The surface that the binder covered was a patch of helices and connecting loops, where leucines, tyrosines, a proline and a tryptophan lay among polar groups and several acidic side chains. It belonged to a carrier domain-containing protein from Streptomyces, and the sequence used may represent a single domain of that protein.

The target sequence was: MTAHSHTVSEIVVRHWLAERIGILLDRAGHEIQPDVLMAEYGLDSLQAVALAGEAEDRWGLPVDPDVAWQYPTVALLAAHLAARIADGD

The binder, a nanobody (VHH), began as: QVQLVESGGGVVQPGRSLRLSCAASGFNSSIITIGWYRQAPGKQRELVASITLSSGTANYADSVKGRFTISRDNSKNTMYLQMNSLKPEDTAVYYCATIEKPEGTFKGFIHWGQGTQVTVSS

The two are predicted to dock like this:
């Protein structure tokens, strides 16, 4: 059991991201493979900004609007967000 | 315009090493990530390794962690993938790619190389 009040496992963040992307693209979340570029599923620029904003709202931390381009797969973005959440930033 | 040329692919035995190179031209200040991707027959193209240029952070797919290393030579606009302890499941076409995101826009662009074949078999 972790001692951090905001600790979230990377797997939880991966699942959340896949579900949110699935909603944005009208697809089932399980179709979103963690190492495939989100843009290859058709995630557009406005949807990428929306995803960043949803992550900011969900986890209560500032999220760069370009984050989905900086970490362009679900696995990379989840690792980044999980690390940010663990640091309490 | 960004142009990417991969080289270094080949046929090798399991356990051996290869180094892939990606020569880039037309690089601009809007490039925000660089990376290597691979596609095996019948599968989607997947991330192998990437560098986020603003932080310099290297990221790896779980399947290659500890075996592959991405690096960059800024003076030559060249990116490398050192592949050690190669396994048959690493067999794929390997692509280098860059993501360009111009400042003041939300639109990003992905630039792909032509790909180089890596085959790991006895």
């Amino acid at each position: 059991m972790t001692a951090h009040s905001h600790t979230v496992s990377e797997i939880v963040v991966r699942h959340w991201l896949a579900e949110r992307i699935g909603i944005l693209l009208d697809r089932a979340g399980h179709e979103i493979q963690p190492d495939v570029l989100m843009a290859e599923y058709g995630l557009d620029s406005l949807q990428a900004v929306a995803l960043a904003g949803e992550a900011e709202d969900r986890w209560g931390l500032p999220v760069d609007p370009d984050v989905a381009w900086q970490y362009p797969t679900v696995a990379l973005l989840a690792a980044h967000l999980a690390a940010r959440i663990a640091d309490g930033d | 315009q960004v142009q990417l040329v991969e080289s270094g692919g080949g046929v090798v035995q399991p356990g051996r090493s290869l180094r892939l190179s990606c020569a880039a031209s037309g690089f601009n200040s809007s490039i925000i990530t660089i990376g290597w991707y691979r596609q095996a027959p019948g599968k989607q193209r997947e991330l192998v390794a990437s560098i986020t240029l603003s932080s310099g952070t290297a990221n790896y797919a779980d399947s290659v962690k500890g075996r592959f290393t991405i690096s960059r030579d800024n003076s030559k606009n060249t990116m490398y993938l050192q592949m050690n302890s190669l396994k048959p499941e690493d067999t794929a076409v390997y692509y280098c790619a860059t993501i360009e995101k111009p400042e003041g826009t939300f639109k990003g662009f992905i630039h792909w190389g032509q790909g180089t074949q890596v085959t790991v078999s006895s």

Residues are numbered sequentially along each chain, without an antibody numbering scheme. All structures and outcomes came from computer prediction, and none was measured.

In the starting model, the nanobody's framework lay against Asp35, Val36, Leu37 and Leu76 of the target, while its three binding loops, CDR1, CDR2 and CDR3, gathered around the target segment from Asp66 to Pro72. Each design was made from the best sequence so far, called the parent, and compared with it.

S55D, in CDR2, left the predicted affinity about where it was. The binder's Ser55 had only grazed Tyr71 of the target, and the aspartate did the same, so the new charge found no partner. A backbone hydrogen bond from binder Phe106 to target Ser45 disappeared at no evident cost. The starting sequence remained the parent.

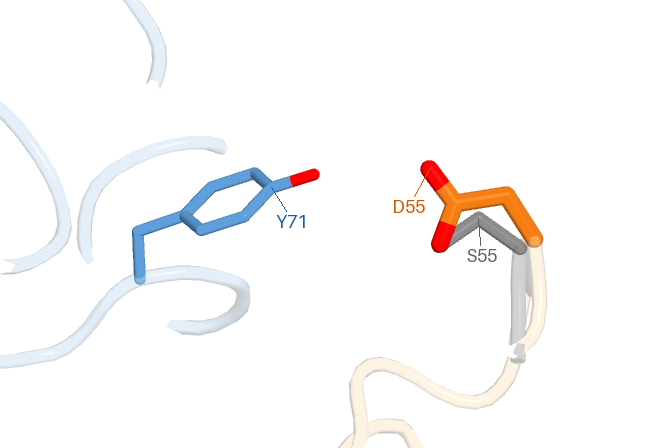
S55D is shown beside target Tyr71, with the old side chain gray, the new one orange and the target blue. Only one of the repeated predictions is pictured each time, with dashes for its possible hydrogen bonds; the text goes by what most predictions agree on, which may be fewer bonds.

I32F, in CDR1, came out behind in the prediction and was dropped. Ile32 had rested against the target's Trp69 and Gln70, and phenylalanine kept both contacts while also reaching Asp66. The contacts alone did not explain the decline, although a rigid aromatic ring may have fitted this space less comfortably than an aliphatic chain.

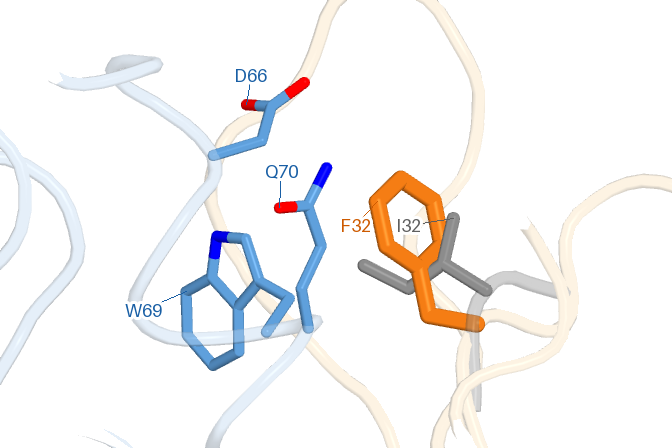
I32F is shown with target Asp66, Trp69 and Gln70.

N59F/I110R, which altered CDR2 and CDR3 together, ranked far worse. In the parent, Asn59 lay against target Leu76, and Ile110 was only just within reach of target Leu37 and Ala39. The variant could not be placed on the target with confidence, so its contacts were unknown. Either the added bulk at 59 or a charge near nonpolar surface at 110 could have been responsible, and neither replacement was kept.

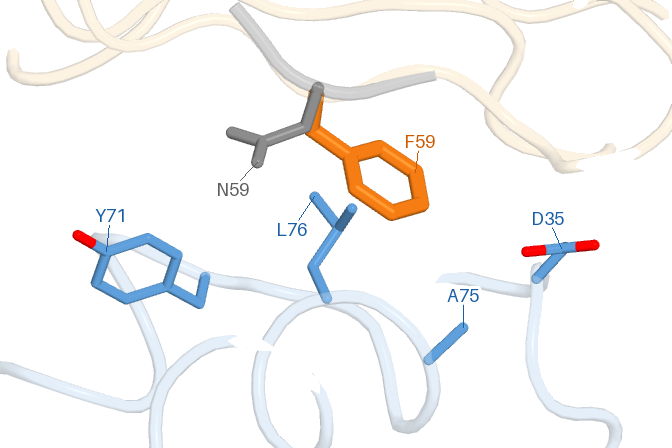
N59F, superimposed on the parent's pose, is shown with target Asp35, Tyr71, Ala75 and Leu76.

With T33N, in CDR1, the modelled interaction got stronger. Threonine had simply leaned on the target's Gln70, whereas asparagine formed a hydrogen bond to that residue's backbone and lay against Pro72. Backbone groups have little freedom to move, so an amide of suitable reach probably made a well-matched partner. Elsewhere, binder Thr52 and Phe106 gained contact with target Tyr71 and Leu46 respectively, and binder Gln44 lost its hydrogen bond to target Tyr41. This design became the parent.

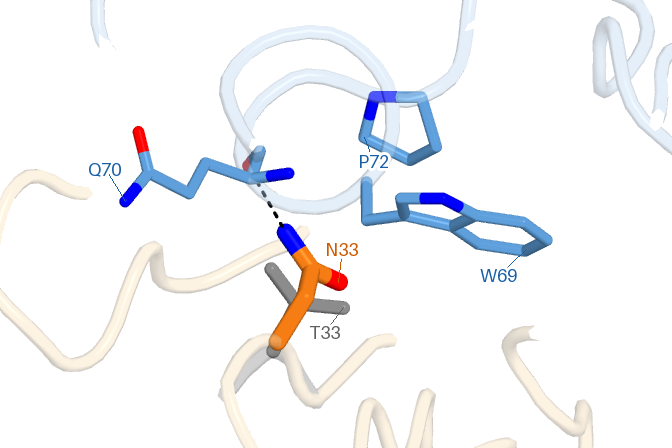
T33N is shown with target Trp69, Gln70 and Pro72.

T52V/K107E ranked about level with the parent and was not adopted. In CDR2, Thr52 had hydrogen-bonded to the backbone of target Gln70 and touched both Gln70 and Tyr71, but valine retained only the Tyr71 contact. In CDR3, the backbone hydrogen bond from Lys107 to target Ser45 gave way to a glancing contact. The model did not show why these losses cost so little, and one replacement may have offset the other.

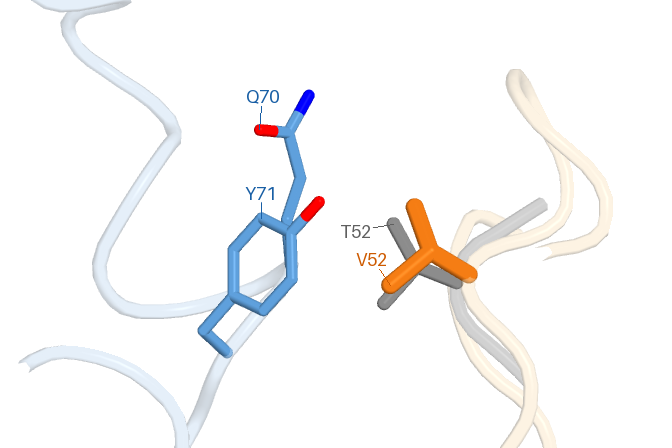
T52V is shown beside target Gln70 and Tyr71.

Predicted affinity was lower for N33M. Methionine still touched target Pro72, but its thioether could not stand in for the amide that had bonded to the Gln70 backbone. The binder's Thr52 also lost its bond to that backbone. New hydrogen bonds from binder Gln44 and Phe106 to target Tyr41 and Trp69 apparently did not make up the difference, and Asn33 stayed.

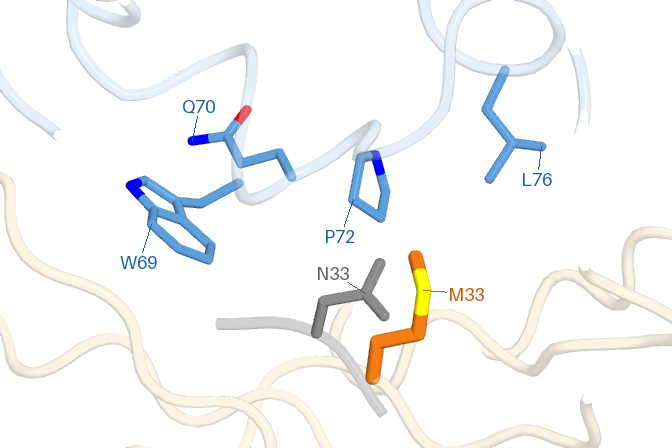
N33M is shown among target Trp69, Gln70, Pro72 and Leu76.

N33Y was inferior to the parent by the score. The large ring spread across Leu37, Pro72 and Leu76 of the target, but the hydrogen bond to Gln70 was gone. Other contacts rearranged: the binder's Tyr37 left target Leu37 and bonded to the backbone of Asp35, while binder Ile32 parted from target Gln70. Wider nonpolar coverage seemed a poor exchange for a well-placed polar bond.

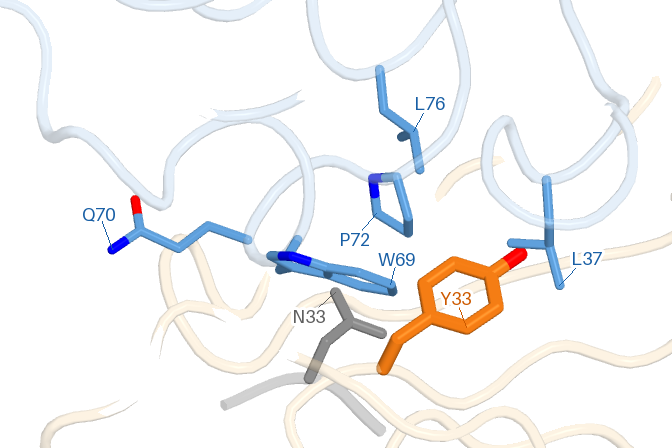
N33Y is shown with target Leu37, Trp69, Gln70, Pro72 and Leu76.

I32L made no appreciable difference to the prediction, and isoleucine was retained. Like phenylalanine before it, leucine added target Asp66 to the existing contacts with Trp69 and Gln70. The two replacements touched the same residues yet fared differently, albeit in different parents, which suggested that size or shape mattered more here than the extra contact.

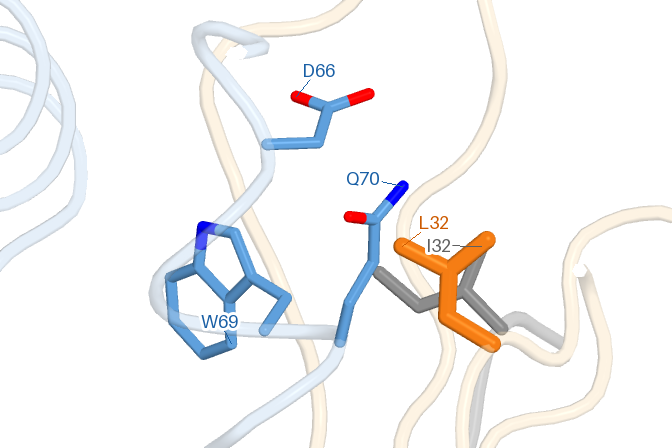
I32L is shown against target Asp66, Trp69 and Gln70.

N33V weakened the modelled interaction. Valine, branched much like the original threonine, returned to simple contact with target Gln70 and had neither the backbone hydrogen bond nor the contact with Pro72. A small side chain had now fallen short along with two larger ones, so excess bulk was unlikely to be the whole explanation. All three lacked the bond that asparagine made.

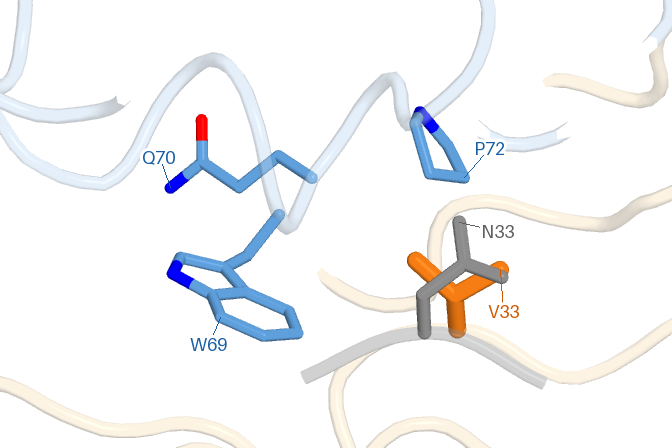
N33V is shown with target Trp69, Gln70 and Pro72.

K107R, in CDR3, came out even with the parent and was set aside. Arginine preserved the positive charge but only brushed target Ser45, to which the lysine residue had made a backbone hydrogen bond. That bond appeared to contribute little.

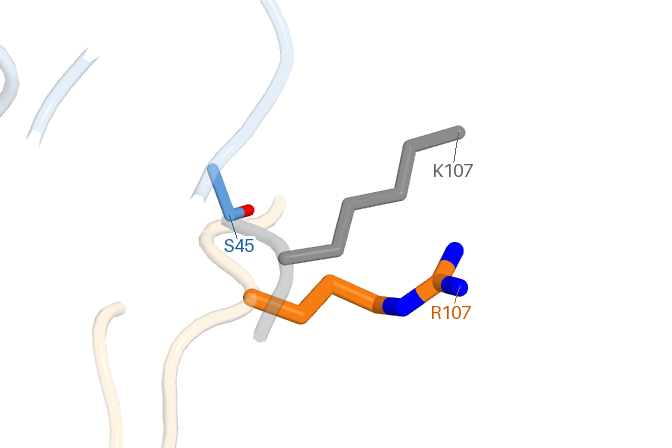
K107R is shown near target Ser45.

S54R/K107P came out ahead in the prediction. Ser54, in CDR2, had scarcely reached target Gln70, while the much longer arginine formed salt bridges with the target's Asp64 and Asp66 and lay against the latter. A guanidinium group spreads its charge over several hydrogen-bond donors, which suits a pair of neighboring carboxylates. Pro107 made only marginal contact with target Ser45, whose backbone hydrogen bond now came from binder Gly108 instead of residues 106 and 107. The salt bridges were a plausible source of the gain, but neither replacement was tested alone. Both were carried into the new parent.

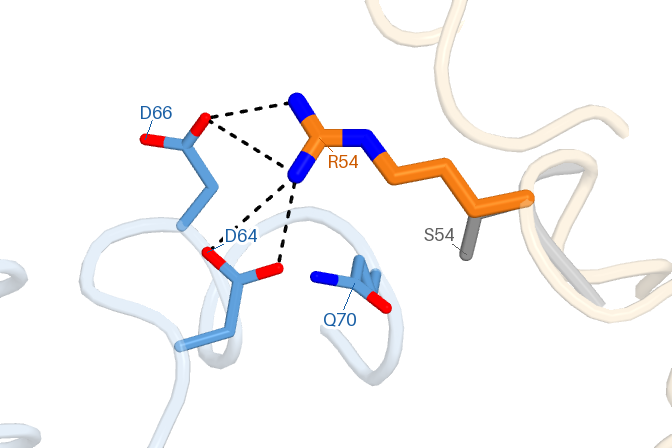
S54R is shown with target Asp64, Asp66 and Gln70.

K101M/G108T, both in CDR3, ranked worse and was discarded. Methionine lay against target Asp66 and Trp69 but could not maintain the salt bridge that Lys101 had made with Asp66. Thr108 exchanged glycine's backbone bond to target Ser45 for a hydrogen bond and close contact with Trp69. Removing a positive charge beside the acidic loop may have outweighed the new contacts, although the two effects were not separated.

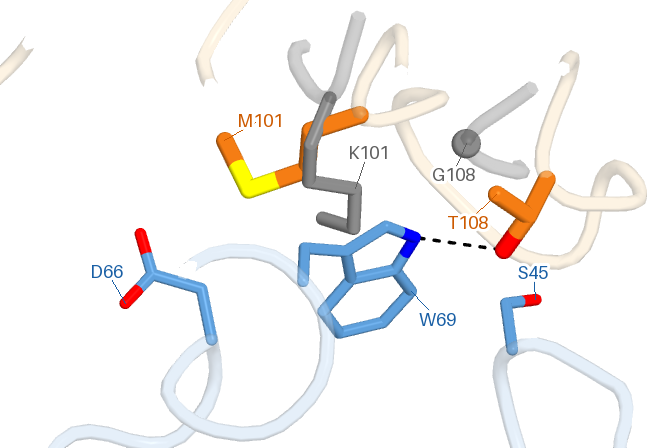
K101M and G108T are shown with target Ser45, Asp66 and Trp69.

For N59D/I99R, predicted affinity was far lower, and the parent stood. Ile99, in CDR3, had offered a nonpolar surface to target Trp69 and Pro72. Arginine still touched Pro72 but met Trp69 through a hydrogen bond to its backbone. Binder Asp59 kept contact with target Leu76 and lost Tyr71. The whole nanobody shifted, separating its Ile32 from the target's Trp69 and Gln70 and breaking the bond made by its Asn33. Charges were probably unsuited to this largely nonpolar part of the site, though either replacement could have done the damage.

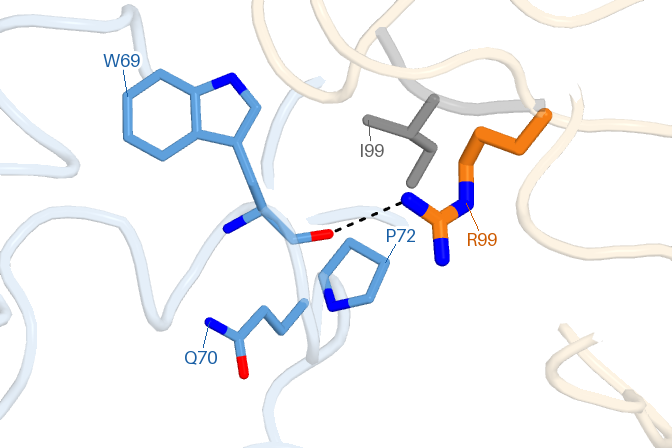
I99R is shown with target Trp69, Gln70 and Pro72.

T52V, now made alone, fell far behind the parent in the prediction. Valine has nearly the shape of threonine and preserved the contacts with target Gln70 and Tyr71, but it had no hydroxyl to bond to the Gln70 backbone. Binder Gly108 also lost its bond to target Ser45. Because the same replacement had been tolerated alongside K107E in an earlier parent, the cost of losing the hydroxyl seemed to depend on the surrounding sequence.

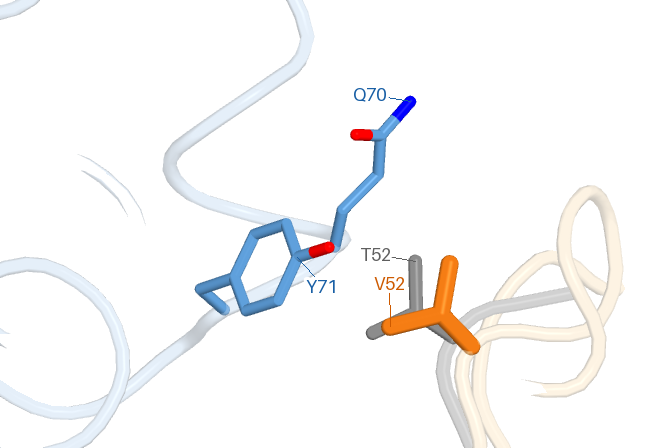
T52V is shown with target Gln70 and Tyr71.

The modelled interaction got weaker with T52S. Serine kept a hydroxyl, yet it neither bonded to nor rested against target Gln70, and only the contact with Tyr71 remained. A new hydrogen bond from binder Ser55 to that tyrosine did not rescue the design. Threonine's methyl group may have helped both to fill the space and to orient the hydroxyl.

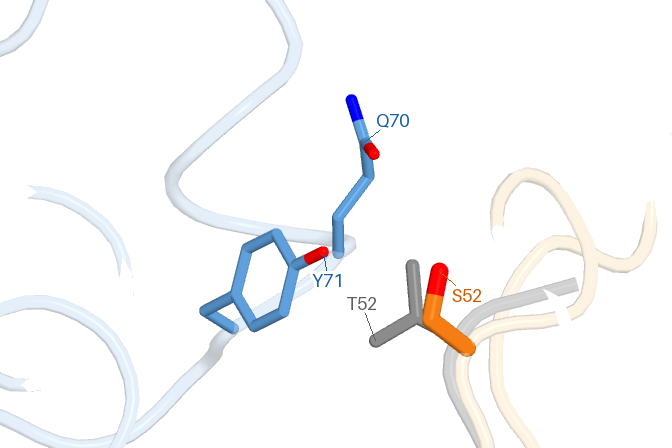
T52S is shown beside target Gln70 and Tyr71.

N33Q proved far inferior by the score. Glutamine carried the same amide one methylene farther out, and it touched target Pro72 without bonding to the Gln70 backbone. The binder's Arg54 also lost its salt bridge to target Asp66, and its Thr52 lost contact with target Tyr71. The position appeared to require the reach of asparagine as well as its chemistry, and Asn33 was kept.

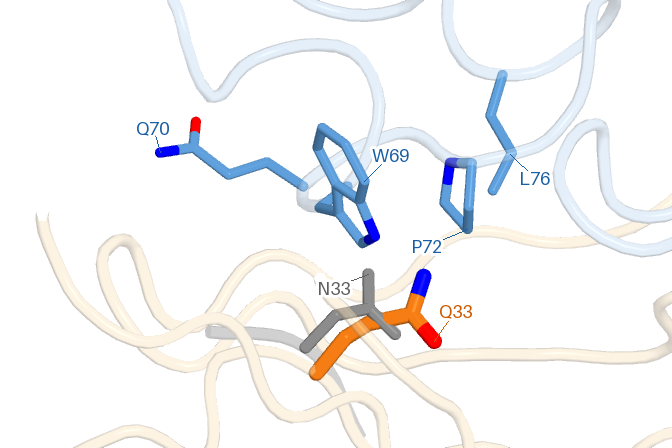
N33Q is shown among target Trp69, Gln70, Pro72 and Leu76.

G108V, in CDR3, ranked better. Glycine's backbone bond to target Ser45 was lost, but the new side chain settled against Trp69, whose broad indole ring is a natural partner for a small hydrophobic group. Binder Phe106 regained its backbone bond to Ser45 and binder Ile110 met target Leu37, while binder Ile99 gave up its contact with Trp69. Similar gains had appeared with K101M/G108T, which cast further suspicion on the loss of Lys101 in that design, although threonine and valine need not behave alike. The Val108 design became the parent.

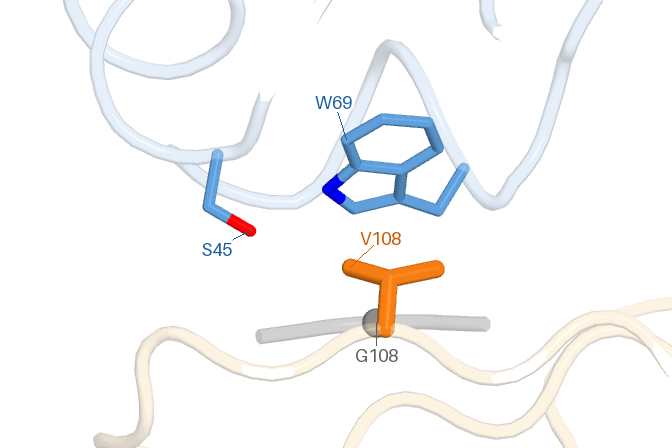
G108V is shown with target Ser45 and Trp69.

T52I left predicted affinity essentially unchanged and was not taken forward. Isoleucine lay against target Gln70 and Tyr71 without threonine's hydrogen bond. Nearby, binder Asn33 gained a bond to the backbone of target Trp69 and left Pro72, and binder Arg54 lost its salt bridge to target Asp66. These gains and losses may have roughly cancelled.

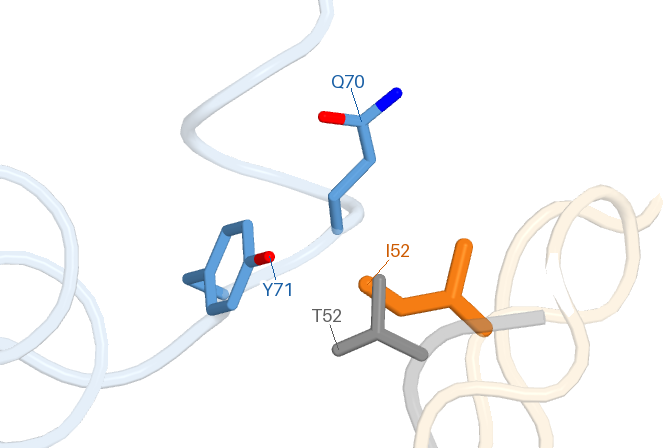
T52I is shown against target Gron70's neighbor Tyr71 and Gln70 itself.

T52P ranked on a par with the parent, so threonine stayed. Proline maintained the contacts with target Gln70 and Tyr71 and gave up the hydrogen bond, with no compensating contact elsewhere. In this parent the bond thus appeared dispensable. The contacts did not explain why valine, touching the same residues, had fared so poorly in the preceding one.

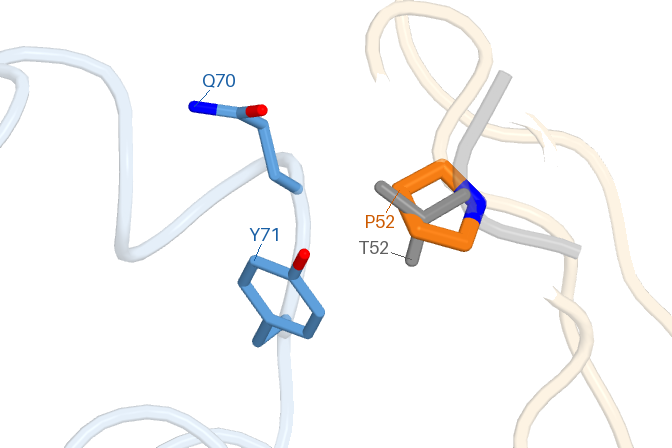
T52P is shown with target Gln70 and Tyr71.

The best design overall carried T33N/S54R/K107P/G108V. It ranked far better than the starting nanobody, and its interface was predicted with confidence.

Its sequence was: QVQLVESGGGVVQPGRSLRLSCAASGFNSSIINIGWYRQAPGKQRELVASITLRSGTANYADSVKGRFTISRDNSKNTMYLQMNSLKPEDTAVYYCATIEKPEGTFPVFIHWGQGTQVTVSS

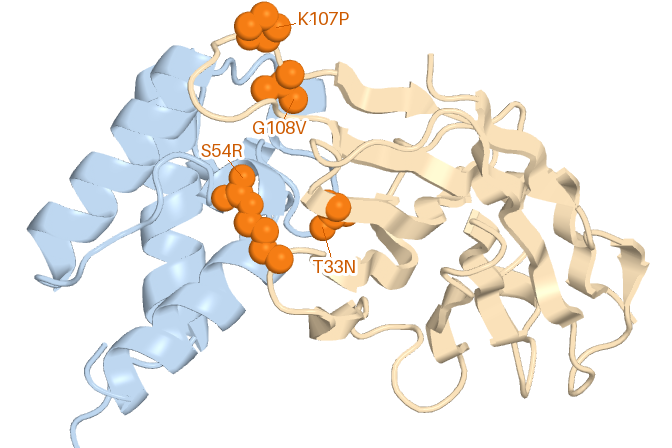
The final complex is shown with the target pale blue, the binder pale orange and the side chains changed from the start as orange spheres.

The predictions favored a binder that combined a precise polar fit to the backbone of target Gln70 with nonpolar cover for Trp69 and Pro72 and positive charge beside Asp64 and Asp66. The clearest preference was for asparagine at binder position 33, where threonine, valine, methionine, tyrosine and glutamine all ranked lower. A small hydrophobic side chain at 108, valine, suited the target's tryptophan. The binder's Arg54 and Lys101 complemented the acidic loop, though the evidence for each came from paired replacements. Threonine was the most dependable choice at 52, where tolerance of nonpolar substitutes seemed to vary with the parent. Binder position 32 accepted either isoleucine or leucine, and positions 55 and 107 appeared permissive. The framework's Tyr37, Leu47 and Trp112 supplied further contact with the target's Asp35, Leu37 and Leu76, but were never varied.

The predictions disfavored an aromatic ring at binder position 32, serine at 52, and valine at 52 as a lone replacement. They also went against the paired changes that removed the charge of Lys101, or that altered Asn59 while putting arginine in place of Ile99 or Ile110. On this surface, touching more residues was no assurance of higher predicted affinity, which more often followed a match of side-chain length and chemistry to the group opposite.